The target is a bacterial antitoxin SocA-like Panacea domain-containing protein.

Target sequence: MTRDEWLVLAIAAADEAGISPIQLQQSVFLFSLKREKDLGPDFYDFEPHNYGSAAKEAEGPFSQALYADLDALVADGLVSKSWQPGAPWSVFRPTERANDWIKDLRREAQKDALSYLEEAVAWVRQLSVYESVHKTASIRVIG

Starting minibinder: SEERERRLRELDEEKDRLEYTGILIIFNMWVVVYRGPGGGIDWEEYRRLRRRLEEVERRLFEVNREYFRVLA

This is the structural model for those sequences.
Amino acid sequence: MTRDEWLVLAIAAADEAGISPIQLQQSVFLFSLKREKDLGPDFYDFEPHNYGSAAKEAEGPFSQALYADLDALVADGLVSKSWQPGAPWSVFRPTERANDWIKDLRREAQKDALSYLEEAVAWVRQLSVYESVHKTASIRVIG
Amino acid sequence: SEERERRLRELDEEKDRLEYTGILIIFNMWVVVYRGPGGGIDWEEYRRLRRRLEEVERRLFEVNREYFRVLA
């Protein structure tokens, strides 16, 4: 499975409330960390980068490729980006055009990998931004 | 109208800039926690980033409120 196929499965794992871009980055980060050896060399790179002083605002475990793939999925009409009154952050959901594709991907995916991804999404979505920072950063120390 | 559509586009662009800035701040907070385990965390830097994130969120609320006022 390709990285964009896993990305859309991560978005589909959220409920009707959708998933924010930071929740998505963190969920896919956890997935990559636990499934690293089963994911090809083209999967998203989340390692903390040694950003030089010239990269002042891009410091941290952020995947530019994930953000670009997300934008491409939205442009293709497979993912919707929505913004609700009183909710400062955008959320993402699969569109109806993606339903059959997601169904096929779920059938094809390795079951334990998909189960972990779905659990990671559910866990991350229950955390505040501040909780998620501390908990996701500490996982490498513990595990 | 063309004026209304231009205003909505401007607000959407401001939203995108603010969201990107907020995501980067969150990742910088992650770096502070990751690189300082066991009491080596630079809490002054963490709180500075948190205050910047709170300002970004306040601005996002303001842009959100104006966007939906104009849209309606």
């Amino acid at each position: 499975m390709t990285r964009d196929e896993w990305l859309v499965l991560a978005i589909a794992a959220a409920d009707e409330a959708g998933i924010s871009p930071i929740q998505l980055q963190q969920s896919v980060f956890l997935f990559s960390l636990k499934r690293e050896k089963d994911l090809g060399p083209d999967f998203y790179d989340f390692e903390p980068h040694n950003y030089g002083s010239a990269a002042k605002e891009a410091e941290g475990p952020f995947s530019q490729a994930l953000y670009a793939d997300l934008d491409a999925l939205v442009a293709d009409g497979l993912v919707s980006k929505s913004w609700q009154p009183g909710a400062p952050w955008s959320v993402f959901r699969p569109t109806e055009r993606a339903n059959d594709w997601i169904k096929d991907l779920r059938r094809e995916a390795q079951k334990d990998a998909l189960s972990y991804l779905e659990e990671a999404v559910a866990w991350v979505r229950q955390l505040s931004v501040y909780e998620s920072v501390h908990k996701t950063a500490s996982i490498r120390v513990i595990g | 109208s063309e004026e209304r559509e231009r205003r909505l586009r401007e607000l959407d662009e401001e939203k995108d800039r603010l969201e990107y800035t907020g995501i980067l701040i969150i990742f910088n907070m992650w770096v502070v926690v990751y690189r300082g385990p066991g009491g080596g965390i630079d809490w002054e830097e963490y709180r500075r980033l948190r205050r910047r994130l709170e300002e970004v969120e306040r601005r996002l609320f303001e842009v959100n409120r104006e966007y939906f006022r104009v849209l309606a």

All structures and binding effects here come from predicted complexes and their computed evaluation, not from measurement.

## Mutant 1

What does Asn28→Asp do to the starting binder? Predicted affinity is about the same, so the starting design remains the template, the best design so far. Asn28 makes a backbone hydrogen bond to target Glu59, whereas Asp28 has no lasting contact, suggesting that this bond matters little.

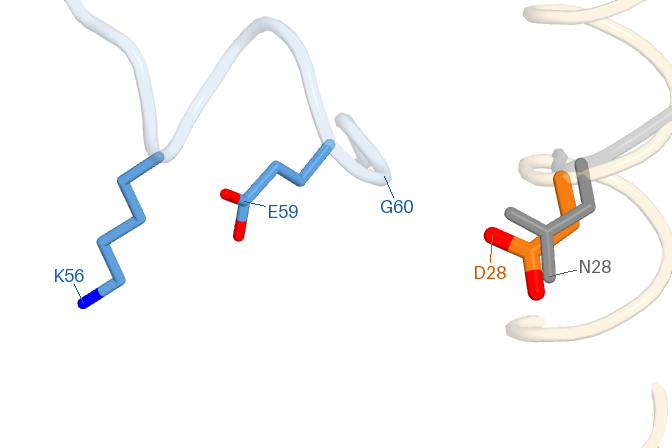
Asn28→Asp near target Lys56, Glu59 and Gly60, with the old side chain gray, the new one orange and target residues blue. Here and below, any dashes link polar atoms that lie close in one sampled model; some don't hold up in repeat predictions, and the text doesn't count them.

## Mutant 2

How does Ile23→Met + Asn28→Lys + Glu57→Ile fare? Predicted binding is stronger, and all three mutations enter the template. Met23 keeps target Pro21, Phe62 and Tyr67 and also reaches Ile22. Ile57, on the second helix, rests against target Pro88 and Trp89, which the glutamate only grazes, while Lys28 hardly meets the target. Better nonpolar packing may explain the gain, though no mutation is isolated.

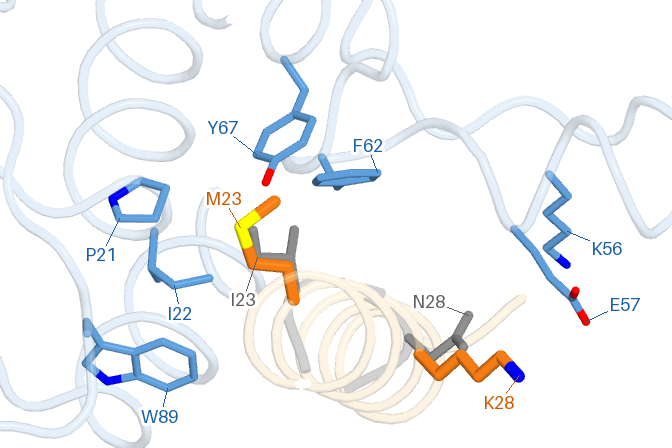
Ile23→Met and Asn28→Lys with target Pro21, Ile22, Glu57, Phe62 and Tyr67.

## Mutant 3

What about Trp30→Ile + Glu45→Lys + Tyr67→Phe? The calculation disfavors it. Ile30 loses the tryptophan's hydrogen bond to target Thr136 and its packing against Phe29 and Gly60. Position 45 stays off the interface, and Phe67 gains target Trp83. Losing the large indole ring probably outweighs that gain.

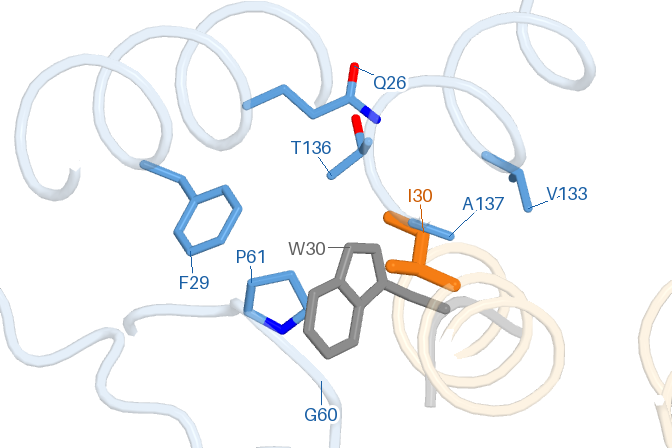
Trp30→Ile among target Phe29, Pro61, Val133 and Thr136.

## Mutant 4

What happens with Glu54→His? Predicted binding is essentially unchanged, and the template stays. His54 hydrogen-bonds to target Tyr130, which Glu54 only brushes. The new bond may merely repay the cost of displacing water.

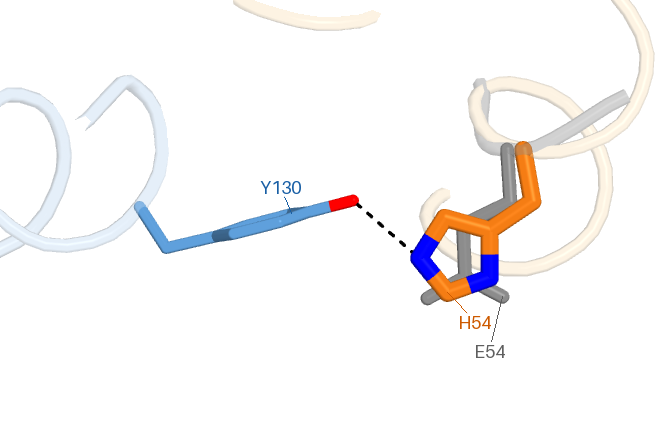
Glu54→His beside target Tyr130.

## Mutant 5

How does Tyr20→Phe + Val33→Ala + Tyr67→Phe compare? Predicted affinity is far lower, and no reliable complex emerges. In the template, Tyr20 lies against target Phe62 and Tyr67, and Val33 against target His134 and Ala137, while the binder's Tyr67 has no stable partner. Trimming the two contacting side chains may be responsible.

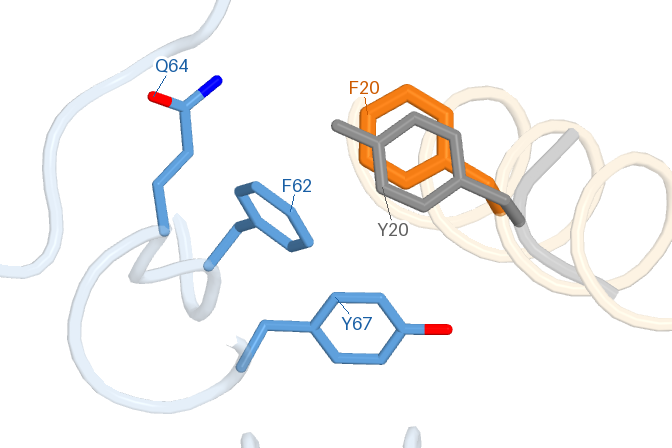
Tyr20→Phe with target Phe62, Gln64 and Tyr67.

## Mutant 6

What follows from Asp12→Asn + Val33→Gly + Phe68→Ile? It is strongly disfavored by the calculation, which cannot place the binder with confidence. Asp12 is peripheral, but Phe68 covers target Trp83, Gln84 and Pro85 in the template. Losing that ring could hurt, as could Gly33, which removes a packing side chain and tends to loosen helices.

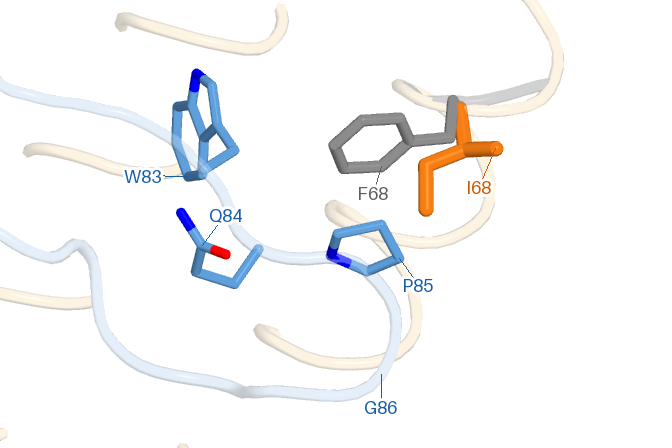
Phe68→Ile, overlaid on the template's pose, with target Trp83, Gln84 and Pro85.

## Mutant 7

And Phe27→Gln + Trp30→Phe + Val33→Gln? Predicted binding is much weaker. Gln27 loses target Pro61, and Phe30 keeps its packing but cannot hydrogen-bond to target Thr136. Gln33 trades packing against target His134 and Ala137 for a hydrogen bond to His134. Polar side chains seem poor substitutes here, although the three effects cannot be separated.

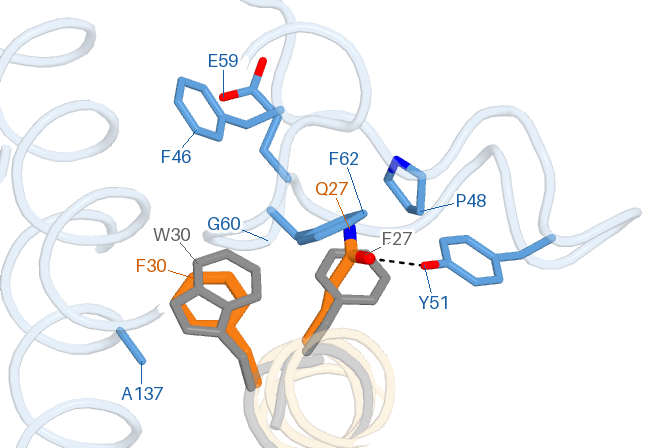
Trp30→Phe and Phe27→Gln near target Glu59, Gly60, Phe62 and Ala137.

## Mutant 8

Where does Lys15→Trp + Asp16→Glu + Asn64→Ser lead? Predicted affinity is much lower, with no trustworthy structure to show why. In the template, Asp16 forms a salt bridge with target Lys81, while Lys15 and Asn64 hydrogen-bond to the target backbone at Pro88 and Ala87. Such bonds depend on side-chain length and shape, so these mutations may disrupt them.

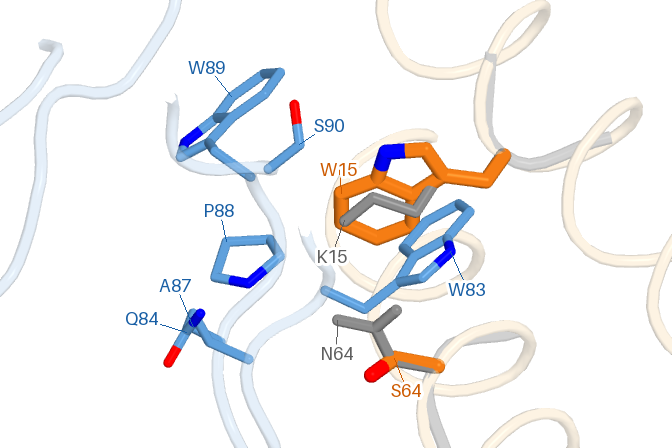
Lys15→Trp and Asn64→Ser, overlaid on the template's pose, with target Trp83, Ala87 and Pro88.

## Mutant 9

What is the effect of Glu19→Trp + Lys28→Arg + Phe68→His? The calculation heavily disfavors it and leaves the binder's position uncertain. The template's Glu19 hydrogen-bonds to both the backbone and side chain of target Ser90, a role tryptophan is unlikely to fill. His68 also replaces a packing ring with a more polar one, so the cause may be shared.

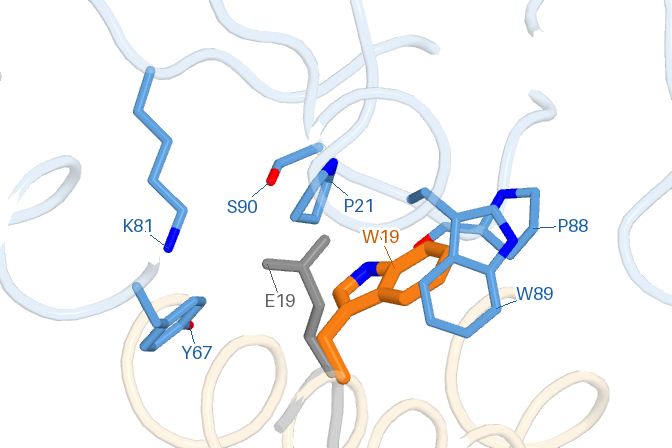
Glu19→Trp, overlaid on the template's pose, near target Pro21, Lys81, Trp89 and Ser90.

## Mutant 10

How does Phe27→Tyr + Tyr46→His + Glu54→Leu turn out? Predicted binding is far weaker. Tyr27 keeps target Phe62 but exchanges Gly60 and Pro61 for Tyr51, perhaps to accommodate its hydroxyl. His46 still hydrogen-bonds to target His134 but no longer packs against it, and Leu54 finds no partner. Either loss of ring packing could contribute.

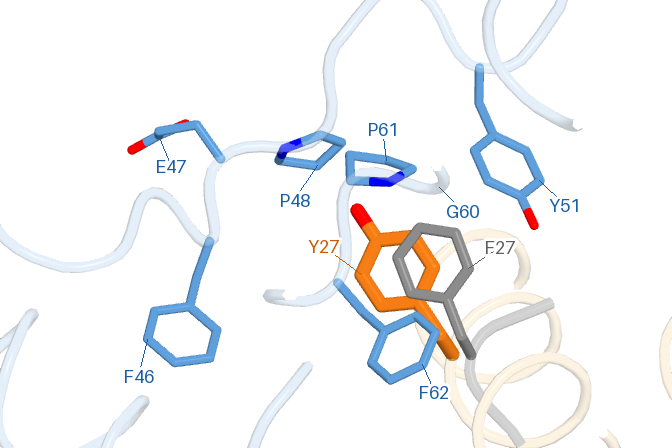
Phe27→Tyr among target Tyr51, Gly60, Pro61 and Phe62.

## Mutant 11

What comes of Tyr20→Met + Phe27→Trp + Tyr46→Ala? Its predicted affinity is far below the template's, and the modelled complex is unreliable. Two contacting tyrosines disappear together: Tyr20, against target Phe62 and Tyr67, and Tyr46, which both packs against and hydrogen-bonds to target His134. Their loss is a plausible cause.

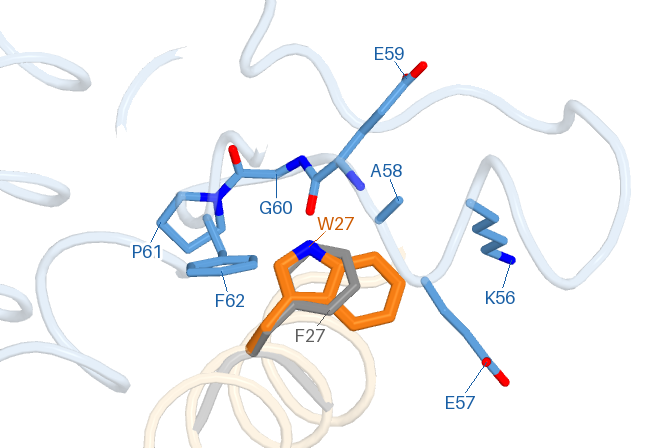
Phe27→Trp, overlaid on the template's pose, beside target Gly60, Pro61 and Phe62.

## Mutant 12

What does Tyr20→Val do alone? Predicted binding is weaker. Val20 still touches target Tyr67 but no longer reaches Phe62, and binder Ile57 loses target Trp89. A short, branched side chain apparently cannot span the two target rings as tyrosine does.

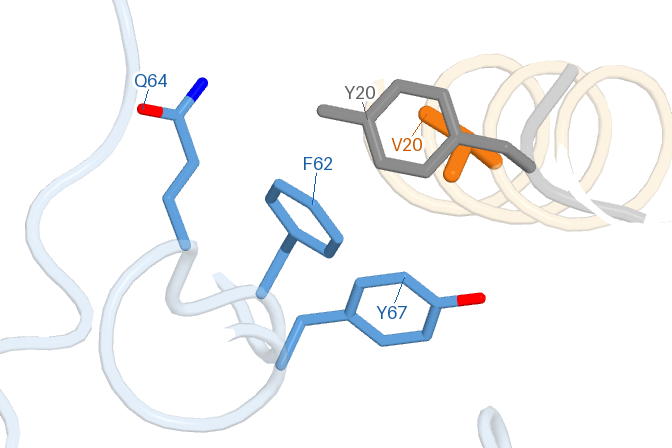
Tyr20→Val with target Phe62, Gln64 and Tyr67.

## Mutant 13

What about Arg50→Met + Leu60→Phe + Tyr67→Phe? This mutant is sharply disfavored by the calculation and yields no dependable binding mode. In the template, Arg50 lies against target Tyr130, and Leu60 against target Pro88 and Trp89. Phe60 might crowd that loop, but no contacts are available to confirm it.

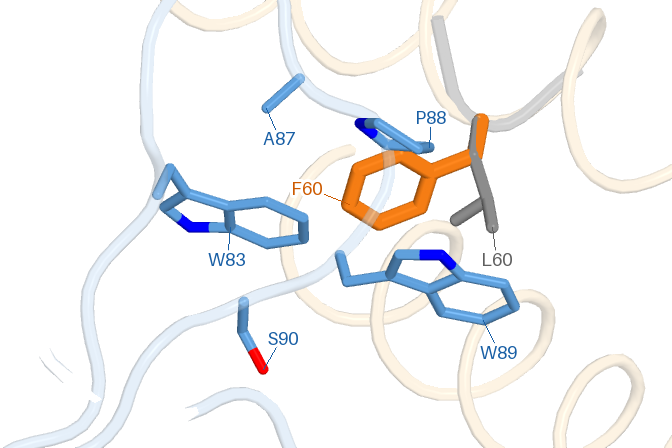
Leu60→Phe, overlaid on the template's pose, near target Trp83, Pro88 and Trp89.

## Mutant 14

How does Phe27→Trp fare by itself? Predicted affinity stays about level, and the template keeps Phe27. Trp27 retains target Pro61 and Phe62, drops Gly60 and adds Ile22, Gln26 and Phe29. The site seems to accept a larger ring without rewarding it, which points to the tyrosine replacements in mutant 11.

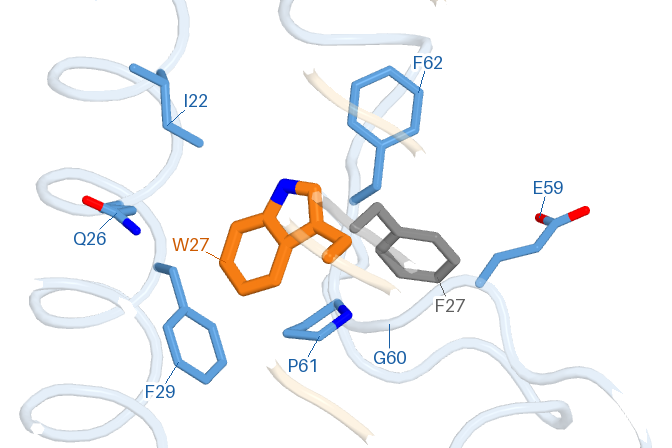
Phe27→Trp among target Ile22, Gln26, Phe29, Pro61 and Phe62.

## Mutant 15

What happens with Tyr34→Ala? The calculation is roughly indifferent, so the template is retained. Tyr34 packs against target Arg140 and bonds to it through its backbone, whereas Ala34 merely grazes target Ala137. The Arg140 contacts appear dispensable.

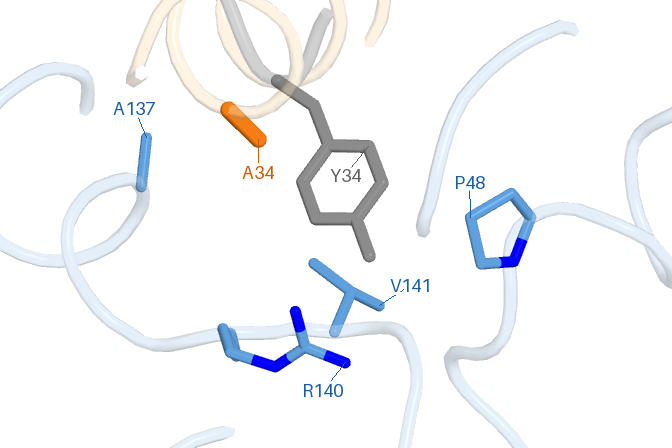
Tyr34→Ala near target Pro48, Ala137 and Arg140.

## Mutant 16

How does Asp12→Glu + Arg50→Lys + Glu54→Asp compare? It is favored by the calculation and becomes the template. Every charge is preserved, but the longer Glu12 packs against target Trp83, Lys50 stays on target Tyr130, and Asp54 hydrogen-bonds to that tyrosine. Adjusted reach may be the benefit. His54 makes a similar bond without a gain, so that bond alone is a doubtful explanation.

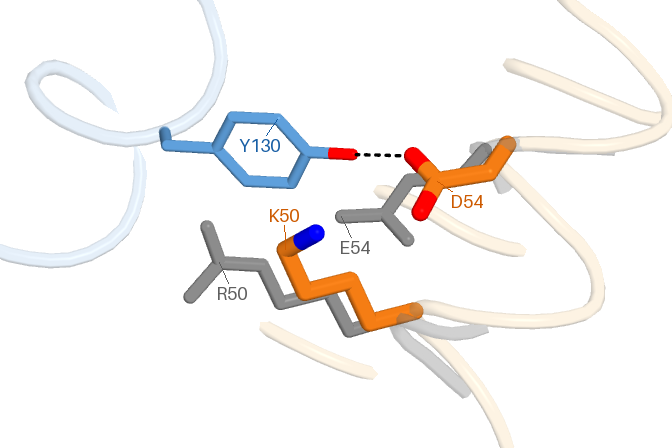
Arg50→Lys and Glu54→Asp beside target Tyr130.

## Mutant 17

What results from Tyr20→Phe + Tyr34→Phe + Asp54→Trp? Predicted binding is much weaker. Phe20 keeps its packing but lacks the hydrogen bond Tyr20 makes to target Gln64 in this template, and Trp54 loses the bond to target Tyr130. Phe34 still meets target Tyr51 and Arg140. Since position 34 tolerates alanine, the other two mutations are likelier causes.

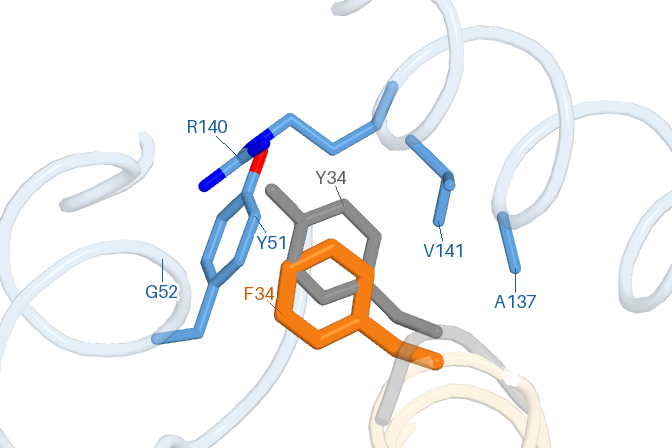
Tyr34→Phe with target Tyr51, Gly52, Ala137 and Arg140.

## Mutant 18

What does Lys15→Leu do? Predicted affinity is higher, and Leu15 joins the template. It keeps target Trp83 while giving up Ser90 and a hydrogen bond to the Pro88 backbone. Binder Glu19 gains a salt bridge with target Lys81 and packing against Pro21 and Trp83. Leucine probably suits the indole surface, and removing a positive charge near Lys81 may help the bridge form.

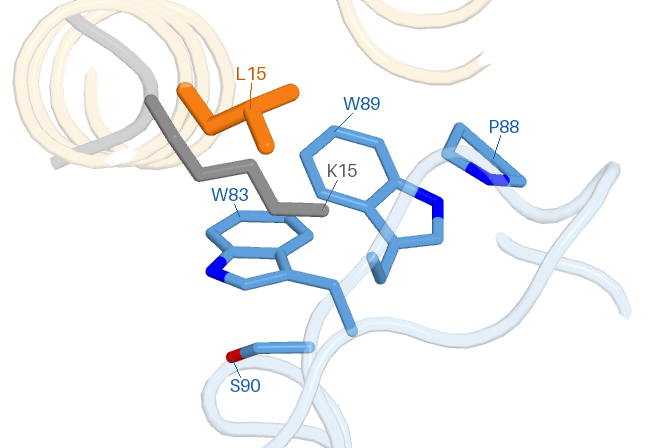
Lys15→Leu near target Trp83, Pro88, Trp89 and Ser90.

## Mutant 19

Where does Gly22→Ile + Phe27→Thr + Arg35→Phe lead? Predicted affinity is far lower, so the template stands. The binder's new Ile22 reaches target Trp89, but Thr27 loses target Gln25, Gln26 and Pro61, and Phe35 loses target Tyr51. The salt bridge from Glu19 also disappears. These losses probably outweigh the added packing.

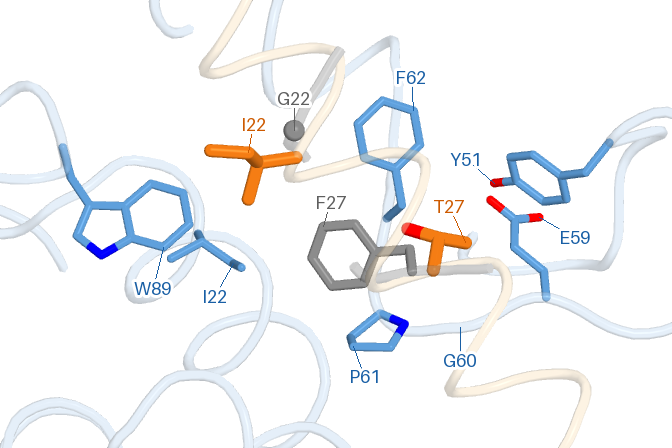
Phe27→Thr and Gly22→Ile with target Gly60, Pro61, Phe62 and Trp89.

## The resulting design

Which design is best overall? It is mutant 18, with far stronger predicted binding than the starting design and a confidently modelled interface. It carries Asp12→Glu + Lys15→Leu + Ile23→Met + Asn28→Lys + Arg50→Lys + Glu54→Asp + Glu57→Ile.

Final sequence: SEERERRLRELEEELDRLEYTGMLIIFKMWVVVYRGPGGGIDWEEYRRLKRRLDEVIRRLFEVNREYFRVLA

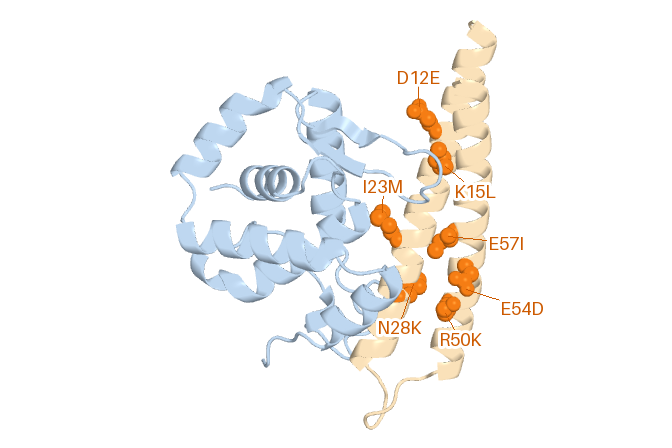
The whole final complex, with the target pale blue, the binder pale orange and side chains that differ from the start as orange spheres.

What does this target want from a binder? On the first helix, the predictions favor large rings and nonpolar side chains: Tyr20 and Met23 against target Phe62 and Tyr67, phenylalanine or tryptophan at 27 against target Pro61, Trp30 bonded to target Thr136, and Val33 against target His134. They also favor Leu15 on target Trp83, the only gain traced to a single mutation, with acidic Asp16 and Glu19 facing target Lys81.

On the second helix, the favored design lines the target's Trp83–Trp89 loop with nonpolar Ile57, Leu60, Phe61 and Phe68, while Asn64 bonds to its backbone. Tyr46 meets target His134, and Lys50 and Asp54 meet target Tyr130.

The predictions argue against shrinking Tyr20 and, from combined mutations only, against smaller side chains at 27, 30, 33 or 46 and added bulk at 19 or 60. Positions 28 and 34 look more forgiving, and an extra contact does not by itself raise predicted affinity.